An antibody Fv against an RNA polymerase alpha C-terminal domain

A glutamate at the end of a helix, just ahead of a glycine in a loop, is the most distinctive residue of this site. The target is an RNA polymerase alpha subunit C-terminal domain-containing protein from Nitrosomonadales, possibly just one domain of it. All structures here are models, and their effects on binding are predicted rather than measured.

Target sequence: MHESIDPFVKLTPRTLRLLHEEGLTTVEKVVEVYRRNELFSIRNFGTKSLREIDTWFPVKPAKSQIALSIINDR

Starting Fv, VH and VL: VH: EVQLVESGGGLVQPGGSLRLSCAASGFTFSSYTMSWVRQAPGKGPEWVANISSDGSETHYVDSVKGRFTISRDNAKNSLYLQMNSLRAEDTAVYYCARLALAGGFFNYWGQGTLVTVSS VL: DIQMTQSPSSLSASVGDRVTVTCRASEFIGNKLNWYQQKPGKAPKVLIYAANILYSGVPSRFSGSGSGTDFTLTISSLQPEDFATYYCQQEYSTSATFGQGTKLEIK

The two are predicted to dock like this:
């Protein structure tokens, strides 16, 4: 299936490997582990890898017009 | 550089007791479910017990219930197996094994410690 | 407990051969099936989890297939380093049952 955005294809090979080594192969599982603050428990998973998750996975509220309005207020 | 190092194996008579230890390093030990898996000579592996990351839940294969106790000390990065009322069929190499964070496969194993139960 | 039966118990093959080993669960386990390789004197190493997902660093000549009760591990072109015993393991229940193994000997 190629019709939807798959956040796993956006990850660097290193971050993808770190997730796969721990069985994290679905968006739901990654979000679940993220919510428990357990991604740093993965060996060699650091802030660079966390930023990739923050960027591409639905672990935060989607950007909103309110958030864009605050940025542009200046 | 994940390392799991078992110790405490040896020769013991039937009915005896033995305590196995596993020293963990190279990962956040307190975040992972840990297990003991044994392998009798010439046989496949057999899962023995697991213990949740905080130690609050334990599960055992039926053949060892009431005789074996799995425990952990997260401050010392250590996993233990207390084995009582040992039987000849408990003879095996005992592996310390780590479950994946989000799966039921064992992605890291120690090299094992041999337990021999014999008169 | 869920019993895991592997077939064959052993086989001999030549370098370059396509090798297939099977694993059957005594009841439905979905895709909760893992494959391990074990060489003499060493602990098992995971090759495949969730029936068909290759673990990191596992050569692409290894593949897994199947769901439900019947599963297959395939080596598409056997290499000398593939001499080992292969085990399946179910993760459907808390009692992580392994198969009895398939010993692969290279001629």
């Amino acid at each position: 299936m190629h019709e939807s955005i798959d956040p796993f294809v956006k990850l660097t090979p290193r971050t993808l490997r770190l997730l796969h080594e721990e069985g994290l192969t679905t968006v739901e599982k990654v979000v679940e582990v993220y919510r428990r603050n357990e991604l740093f428990s993965i060996r060699n998973f650091g802030t660079k890898s966390l930023r990739e998750i923050d960027t591409w996975f639905p672990v935060k509220p989607a950007k909103s017009q309110i958030a864009l309005s605050i940025i542009n207020d200046r | 550089e994940v390392q799991l190092v078992e110790s405490g194996g040896g020769l013991v008579q039937p009915g005896g007791s033995l305590r196995l230890s596993c020293a963990a390093s190279g990962f956040t030990f307190s975040s992972y479910t840990m297990s003991w898996v044994r392998q009798a000579p010439g046989k496949g592996p057999e899962w023995v017990a697991n213990i949740s990351s905080d130690g609050s839940e334990t599960h055992y294969v039926d053949s060892v219930k009431g005789r074996f106790t799995i425990s952990r000390d997260n401050a010392k990065n250590s996993l233990y197996l207390q084995m009582n009322s040992l039987r000849a069929e408990d003879t095996a190499v005992y592996y310390c094994a780590r479950l994946a964070l989000a799966g039921g496969f064992f992605n890291y194993w120690g090299q094992g410690t041999l337990v021999t139960v014999s008169s | 407990d869920i019993q895991m039966t592997q077939s064959p118990s052993s086989l001999s093959a030549s370098v370059g051969d396509r090798v297939t080993v099977t694993c059957r669960a005594s009841e439905f386990i979905g895709n909760k099936l893992n494959w391990y390789q074990q060489k003499p004197g060493k602990a098992p190493k995971v090759l495949i989890y969730a029936a068909n997902i290759l673990y990191s660093g596992v050569p692409s000549r290894f593949s897994g297939s199947g769901s439900g009760t019947d599963f297959t591990l395939t080596i598409s072109s056997l290499q000398p380093e593939d001499f080992a015993t292969y085990y399946c393991q179910q993760e459907y229940s808390t009692s992580a049952t392994f198969g009895q193994g398939t010993k692969l000997e290279i001629k």

Numbering runs sequentially along each chain, not by an antibody scheme. The glutamate is target E22. At the start, it forms a salt bridge with VH R98 and hydrogen-bonds to VH N107 and the CDR-H3 backbone. CDR-H1 meets target S41, while CDR-L2 lies against target R17, E21 and T25. Each variant is compared with its parent, the best design up to that point.

1. VH L101A, VH Y108I and VL S56Y together are predicted to weaken binding greatly. In the parent, VH L101 rests against target E22 and I42, VL S56 hydrogen-bonds to target E21, and VH Y108 only grazes E21. Alanine would give up most of the leucine's nonpolar surface, but the variant cannot be placed reliably, and no single substitution can be blamed.

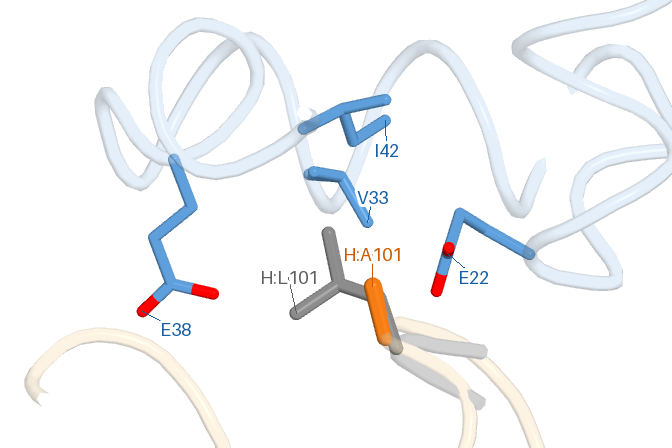
VH L101A near target E22, V33, E38 and I42, with the old side chain in gray, the new one in orange and target residues in blue. These views use one predicted model apiece and draw its polar contacts as dashes; the text goes by what most predictions agree on, which may be fewer bonds.

2. With VH Y32Q, VH G103S and VL S56A, predicted binding is sharply reduced. These remove the CDR-H1 ring lying against target E22 and S41, add a side chain near E22, and delete the hydroxyl facing target E21. Any of them could matter, and the modelled complex is too uncertain to separate them.

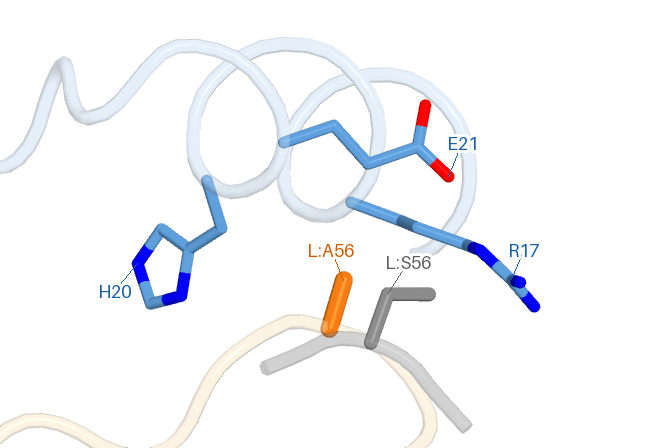
VL S56A beside target R17, H20 and E21.

3. VH F105I is predicted to be harmful. The parent's CDR-H3 phenylalanine lies over target G23, where the absence of a side chain leaves room against the backbone. A flat ring probably covers this spot better than branched isoleucine, although the variant gives no dependable geometry to confirm it.

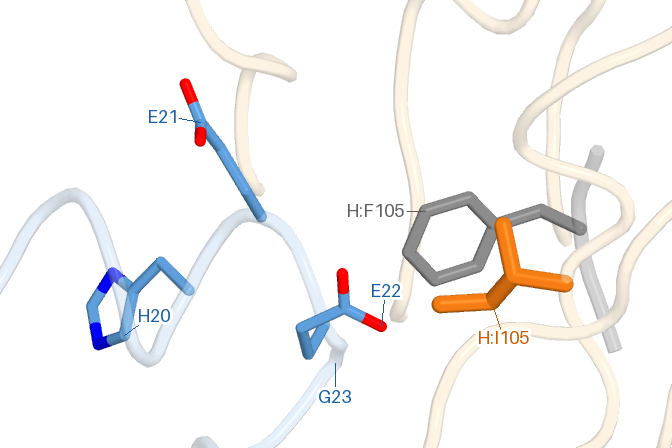
VH F105I with target H20, E21, E22 and G23.

4. The variant with VH R98K, VH Y108F and VL Y49D is predicted to bind much better. VH K98 keeps the salt bridge to target E22, and VH F108 makes no lasting contact. At framework position VL 49, tyrosine hydrogen-bonded to the target H20 backbone and covered G23 and T25, which aspartate merely brushes. Elsewhere, VH V2 reaches target R43 and VH T28 leaves target S41. These contacts do not explain the gain or assign it to one substitution. All three are carried forward.

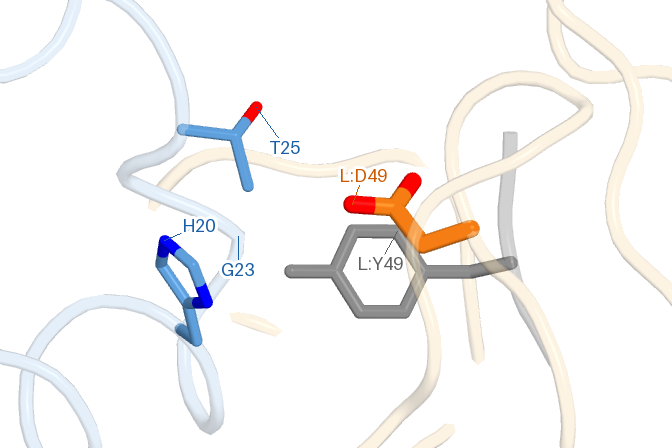
VL Y49D next to target H20, G23 and T25.

5. VL S56N is predicted to be beneficial. Serine touched target R17 and hydrogen-bonded to E21; asparagine stays against R17 and hydrogen-bonds to its backbone instead. Target E21 gains a contact with VH F108 and a backbone hydrogen bond with VL Y55. The longer, neutral amide seems to suit this helix while letting the aromatic rings settle around E21. This variant becomes the parent.

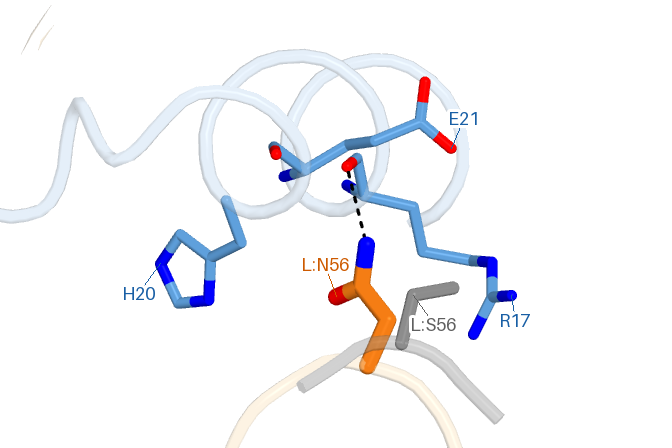
VL S56N alongside target R17, H20 and E21.

6. VL N56K is predicted to be strongly deleterious. Lysine gives up asparagine's hold on target R17 and puts a positive charge near target R43, so repulsion is a likely cost. The contacts that VH F108 and VL Y55 had just gained with target E21 also disappear, despite new ones elsewhere.

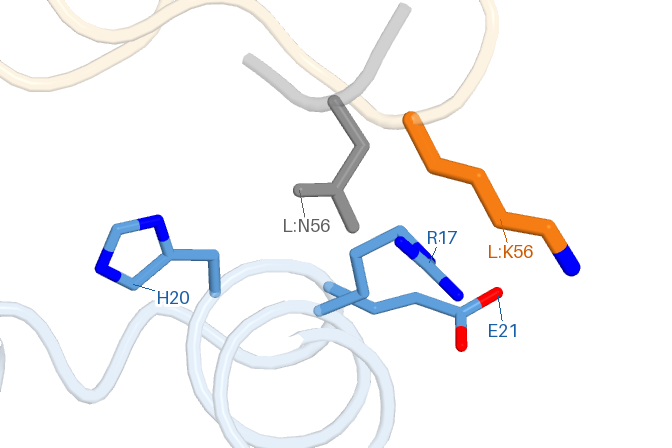
VL N56K with target R17, H20 and E21.

7. Predicted binding is greatly reduced by VH L101Y. Tyrosine retains leucine's contacts with target E22 and I42, extends to V33, E38 and S41, and hydrogen-bonds to E38. However, VH S31 loses its hydrogen bond to target S41, VL Y55 loses its bond to the target E21 backbone, and VH A102 no longer rests against target K29. The larger ring may win local contacts by displacing the surrounding loops.

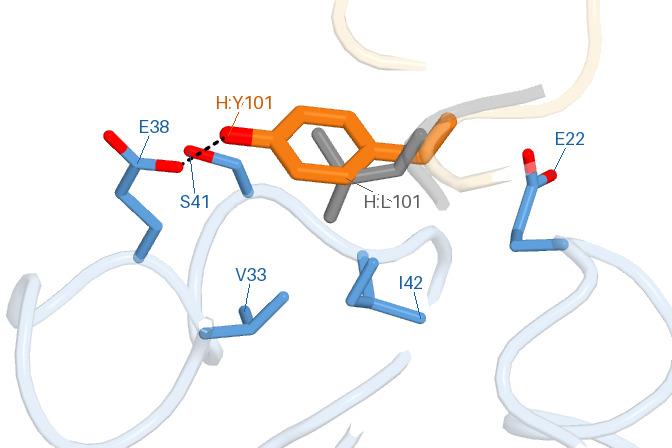
VH L101Y among target E22, V33, E38, S41 and I42.

8. VH F108R is predicted to weaken binding substantially. Phenylalanine lay against target E21, whereas arginine hardly reaches it and forms no salt bridge. VH V2 also loses target R43. A ring apparently serves better here than a flexible cation, even beside an acidic residue.

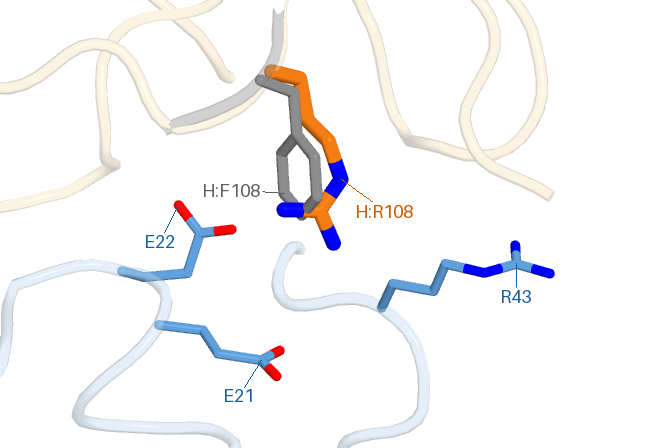
VH F108R near target E21, E22 and R43.

9. The VL D49T variant is predicted to bind worse. Aspartate only skimmed target G23 and T25, and threonine makes no stable contact. Around it, VL N56 shifts its hydrogen bond from the target R17 backbone to E21, VH F108 leaves E21, and VH A102 no longer rests against target K29. The effect may be indirect, arising from how the neighbouring loops sit.

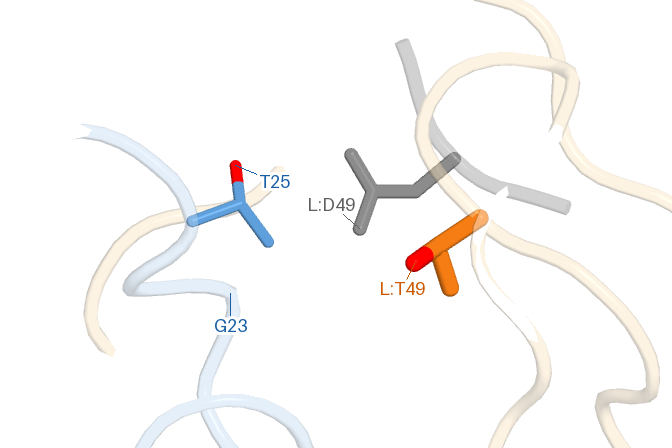
VL D49T beside target G23 and T25.

10. VH Y32G is predicted to be very harmful. Tyrosine lay against target E22 and S41 and hydrogen-bonded to the S41 backbone; glycine replaces none of this. Neighbouring VH S31 also loses its bond to S41. The ring therefore appears both to cover the target and to steady CDR-H1.

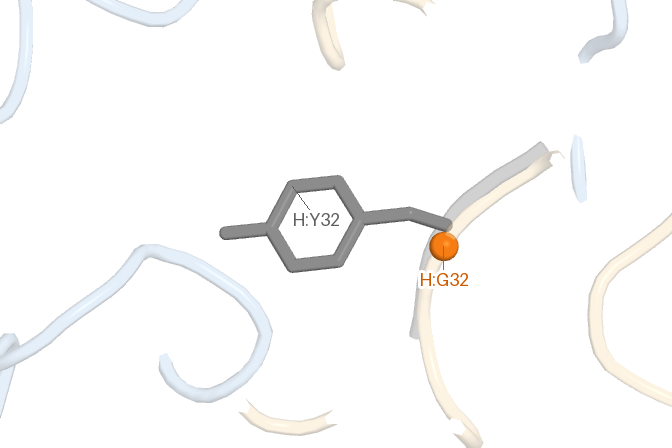
VH Y32G, with the old binder laid onto the new pose and no target residue close enough to draw.

11. Combining VH G26Q, VH L101W and VL N56H is predicted to weaken binding severely. The parent's VH G26 scarcely meets target R43, but VH L101 sits against target I42 and VL N56 bonds to the target R17 backbone. Tryptophan may be too bulky, as tyrosine seemed to be in variant 7, though the uncertain placement leaves the cause open.

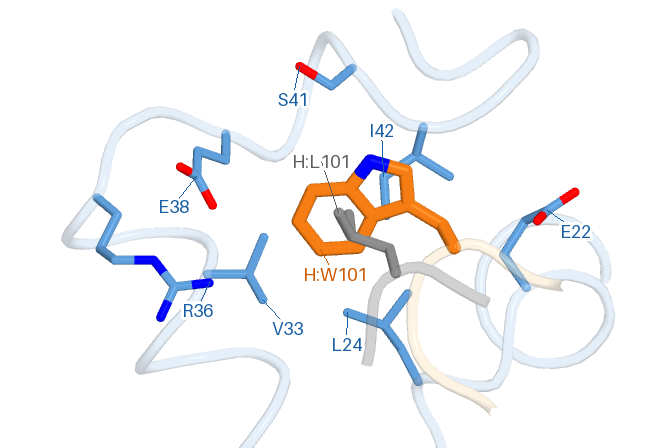
VH L101W with target E22, V33, E38, S41 and I42 among the residues around it.

12. VH Y32K, VH L101K and VH N107Y are jointly predicted to be highly deleterious. All three original residues touch target E22, and VH N107 also hydrogen-bonds to the target E21 backbone. No trustworthy arrangement emerges for the variant. Adding lysines around the glutamate seems a poor exchange for the fitted side chains removed.

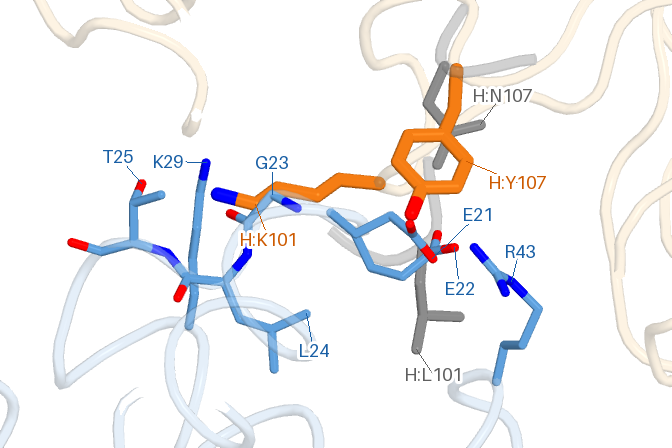
VH L101K and VH N107Y laid onto the earlier design's pose, near target E21, E22, G23 and K29.

13. With VH G26D, VH F108W and VL Y55Q, predicted binding is reduced. VH D26 gains a backbone hydrogen bond to target R43, and VH W108 still lies against target E21. VL Q55 trades tyrosine's contacts with E21 for a hydrogen bond to the target H20 backbone. VH V2 and VL I53 lose target R43 and T25, respectively. Thinner coverage may explain the result, but no substitution is isolated.

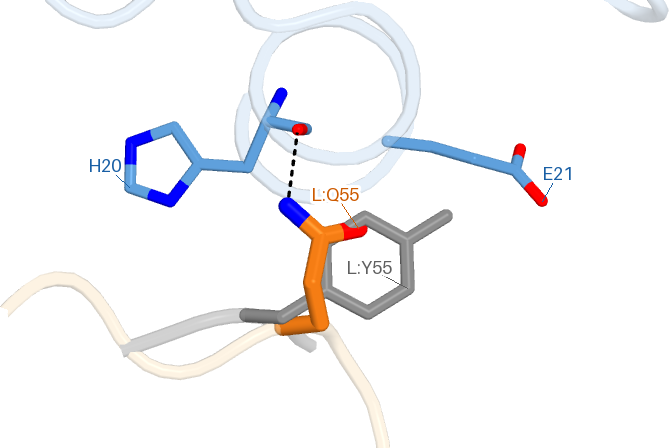
VL Y55Q beside target H20 and E21.

14. VH F108Y, VL G30S and VL I53L give a variant that is predicted to bind worse. VL L53 keeps isoleucine's contact with target T25, and VL position 30 stays clear of the target. The restored VH tyrosine loses phenylalanine's contact with target E21, while VL N56 moves from target R17 to E21. This echoes variant 9, though the responsible substitution is unknown.

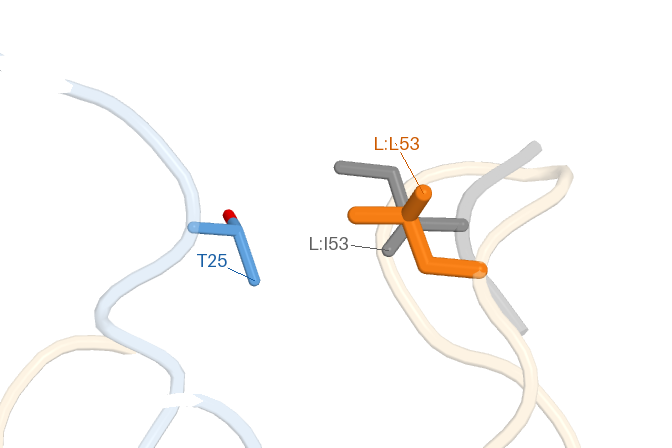
VL I53L next to target T25.

15. The reversion VL D49Y is predicted to be markedly harmful. Tyrosine regains its hydrogen bond to the target H20 backbone and its cover of G23 and T25, while the VH A102 backbone loses its bond to target K29. The contacts alone hardly explain so large a drop. Since threonine also fares worse, aspartate's charge or shape may matter, and it probably contributed to the predicted gain in variant 4.

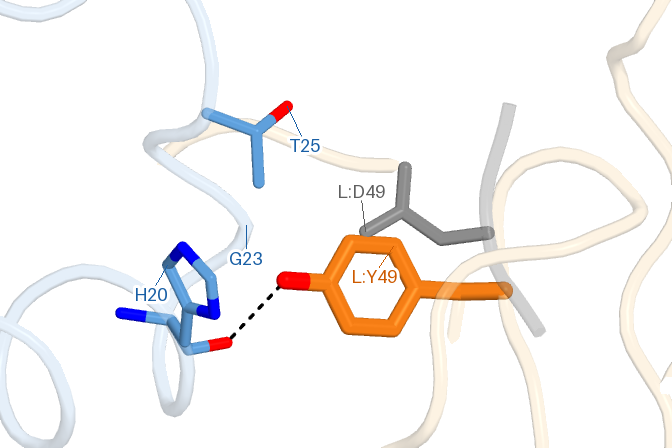
VL D49Y with target H20, G23 and T25.

16. Predicted binding is heavily reduced when VH G103L, VL D49P and VL Y55W are combined. Leucine adds bulk where glycine skirts target E22 and G23, proline replaces the framework aspartate, and tryptophan removes the tyrosine that bonds to the target E21 backbone. Crowding or backbone strain is plausible, but the complex is too poorly defined to tell.

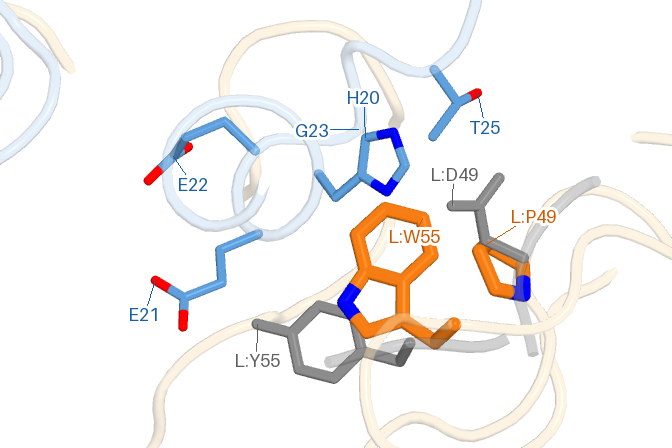
VL Y55W and VL D49P near target H20, E21, E22, G23 and T25.

17. VH T28S, VH Y32E and VH A102V are predicted to weaken binding considerably. VH T28 only brushes target S41, but glutamate at VH 32 could repel target E22. Valine could crowd target L24 and K29, where alanine fits while its backbone bonds to E22 and K29. Without a reliable model, both explanations remain guesses.

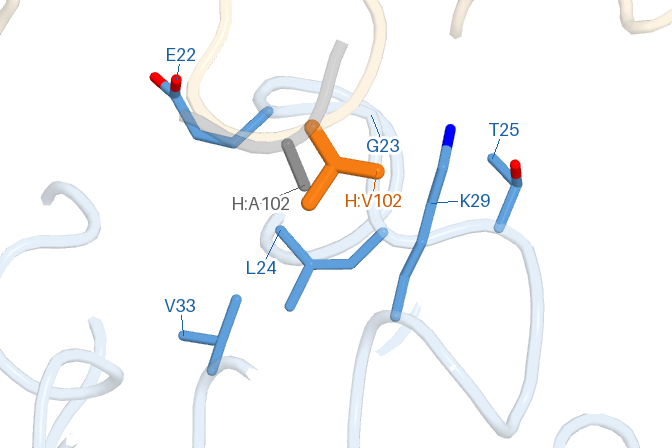
VH A102V laid onto the earlier design's pose, near target E22, L24, K29 and V33.

18. The combination of VH Y32G, VH G103Q and VH F105Y is predicted to bind far worse. It removes the ring beside target S41 and adds polar groups near target G23, and its position on the target is unresolved. VH Y32G alone caused a large predicted loss, so little can be concluded about the other two.

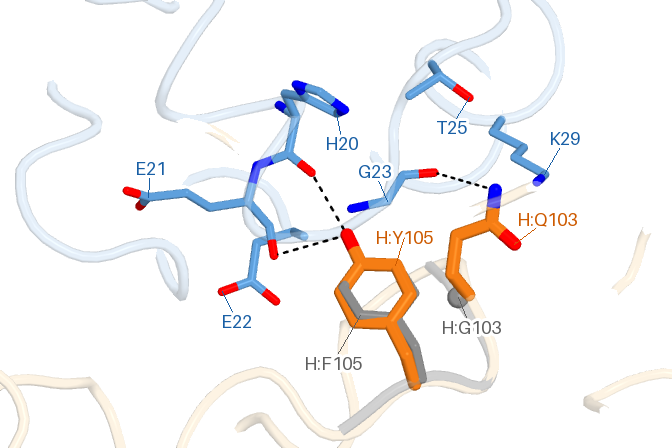
VH F105Y and VH G103Q near target H20, E21, E22, G23, T25 and K29.

The best design overall is variant 5, carrying VH R98K, VH Y108F, VL Y49D and VL S56N. It is predicted to bind much better than the starting Fv, and its modelled interface is moderately confident.

Final Fv: VH: EVQLVESGGGLVQPGGSLRLSCAASGFTFSSYTMSWVRQAPGKGPEWVANISSDGSETHYVDSVKGRFTISRDNAKNSLYLQMNSLRAEDTAVYYCAKLALAGGFFNFWGQGTLVTVSS VL: DIQMTQSPSSLSASVGDRVTVTCRASEFIGNKLNWYQQKPGKAPKVLIDAANILYNGVPSRFSGSGSGTDFTLTISSLQPEDFATYYCQQEYSTSATFGQGTKLEIK

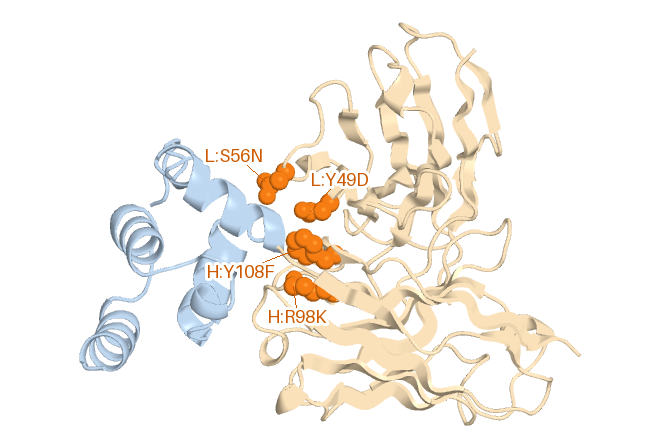
The final complex, with the target in pale blue, the binder in pale orange and side chains that differ from the start as orange spheres.

The predictions favor a binder that surrounds target E22, with a positive charge at VH 98 and hydrogen bonds from VH N107 and the backbone of VH L101 and A102. They favor tyrosine at VH 32 against target S41, a medium-sized leucine at VH 101 against target I42, and a flat phenylalanine at VH 105 over target G23. Target E21 is best flanked by the rings of VH F108 and VL Y55, although the evidence for the latter comes only from combined substitutions. At VL 56, the neutral amide of asparagine suits the target R17 backbone. At VL 49, aspartate is preferred despite little direct contact.

The predictions disfavor positive charge at VL 56 or VH 108, a bulky aromatic at VH 101, tyrosine or threonine at VL 49, and loss of the VH Y32 ring. Small residues at VH 102 and 103 are the cautious choice, since larger ones appear only in combinations. Above all, they favor preserving the fit of neighbouring loops over gaining extra contacts at one position.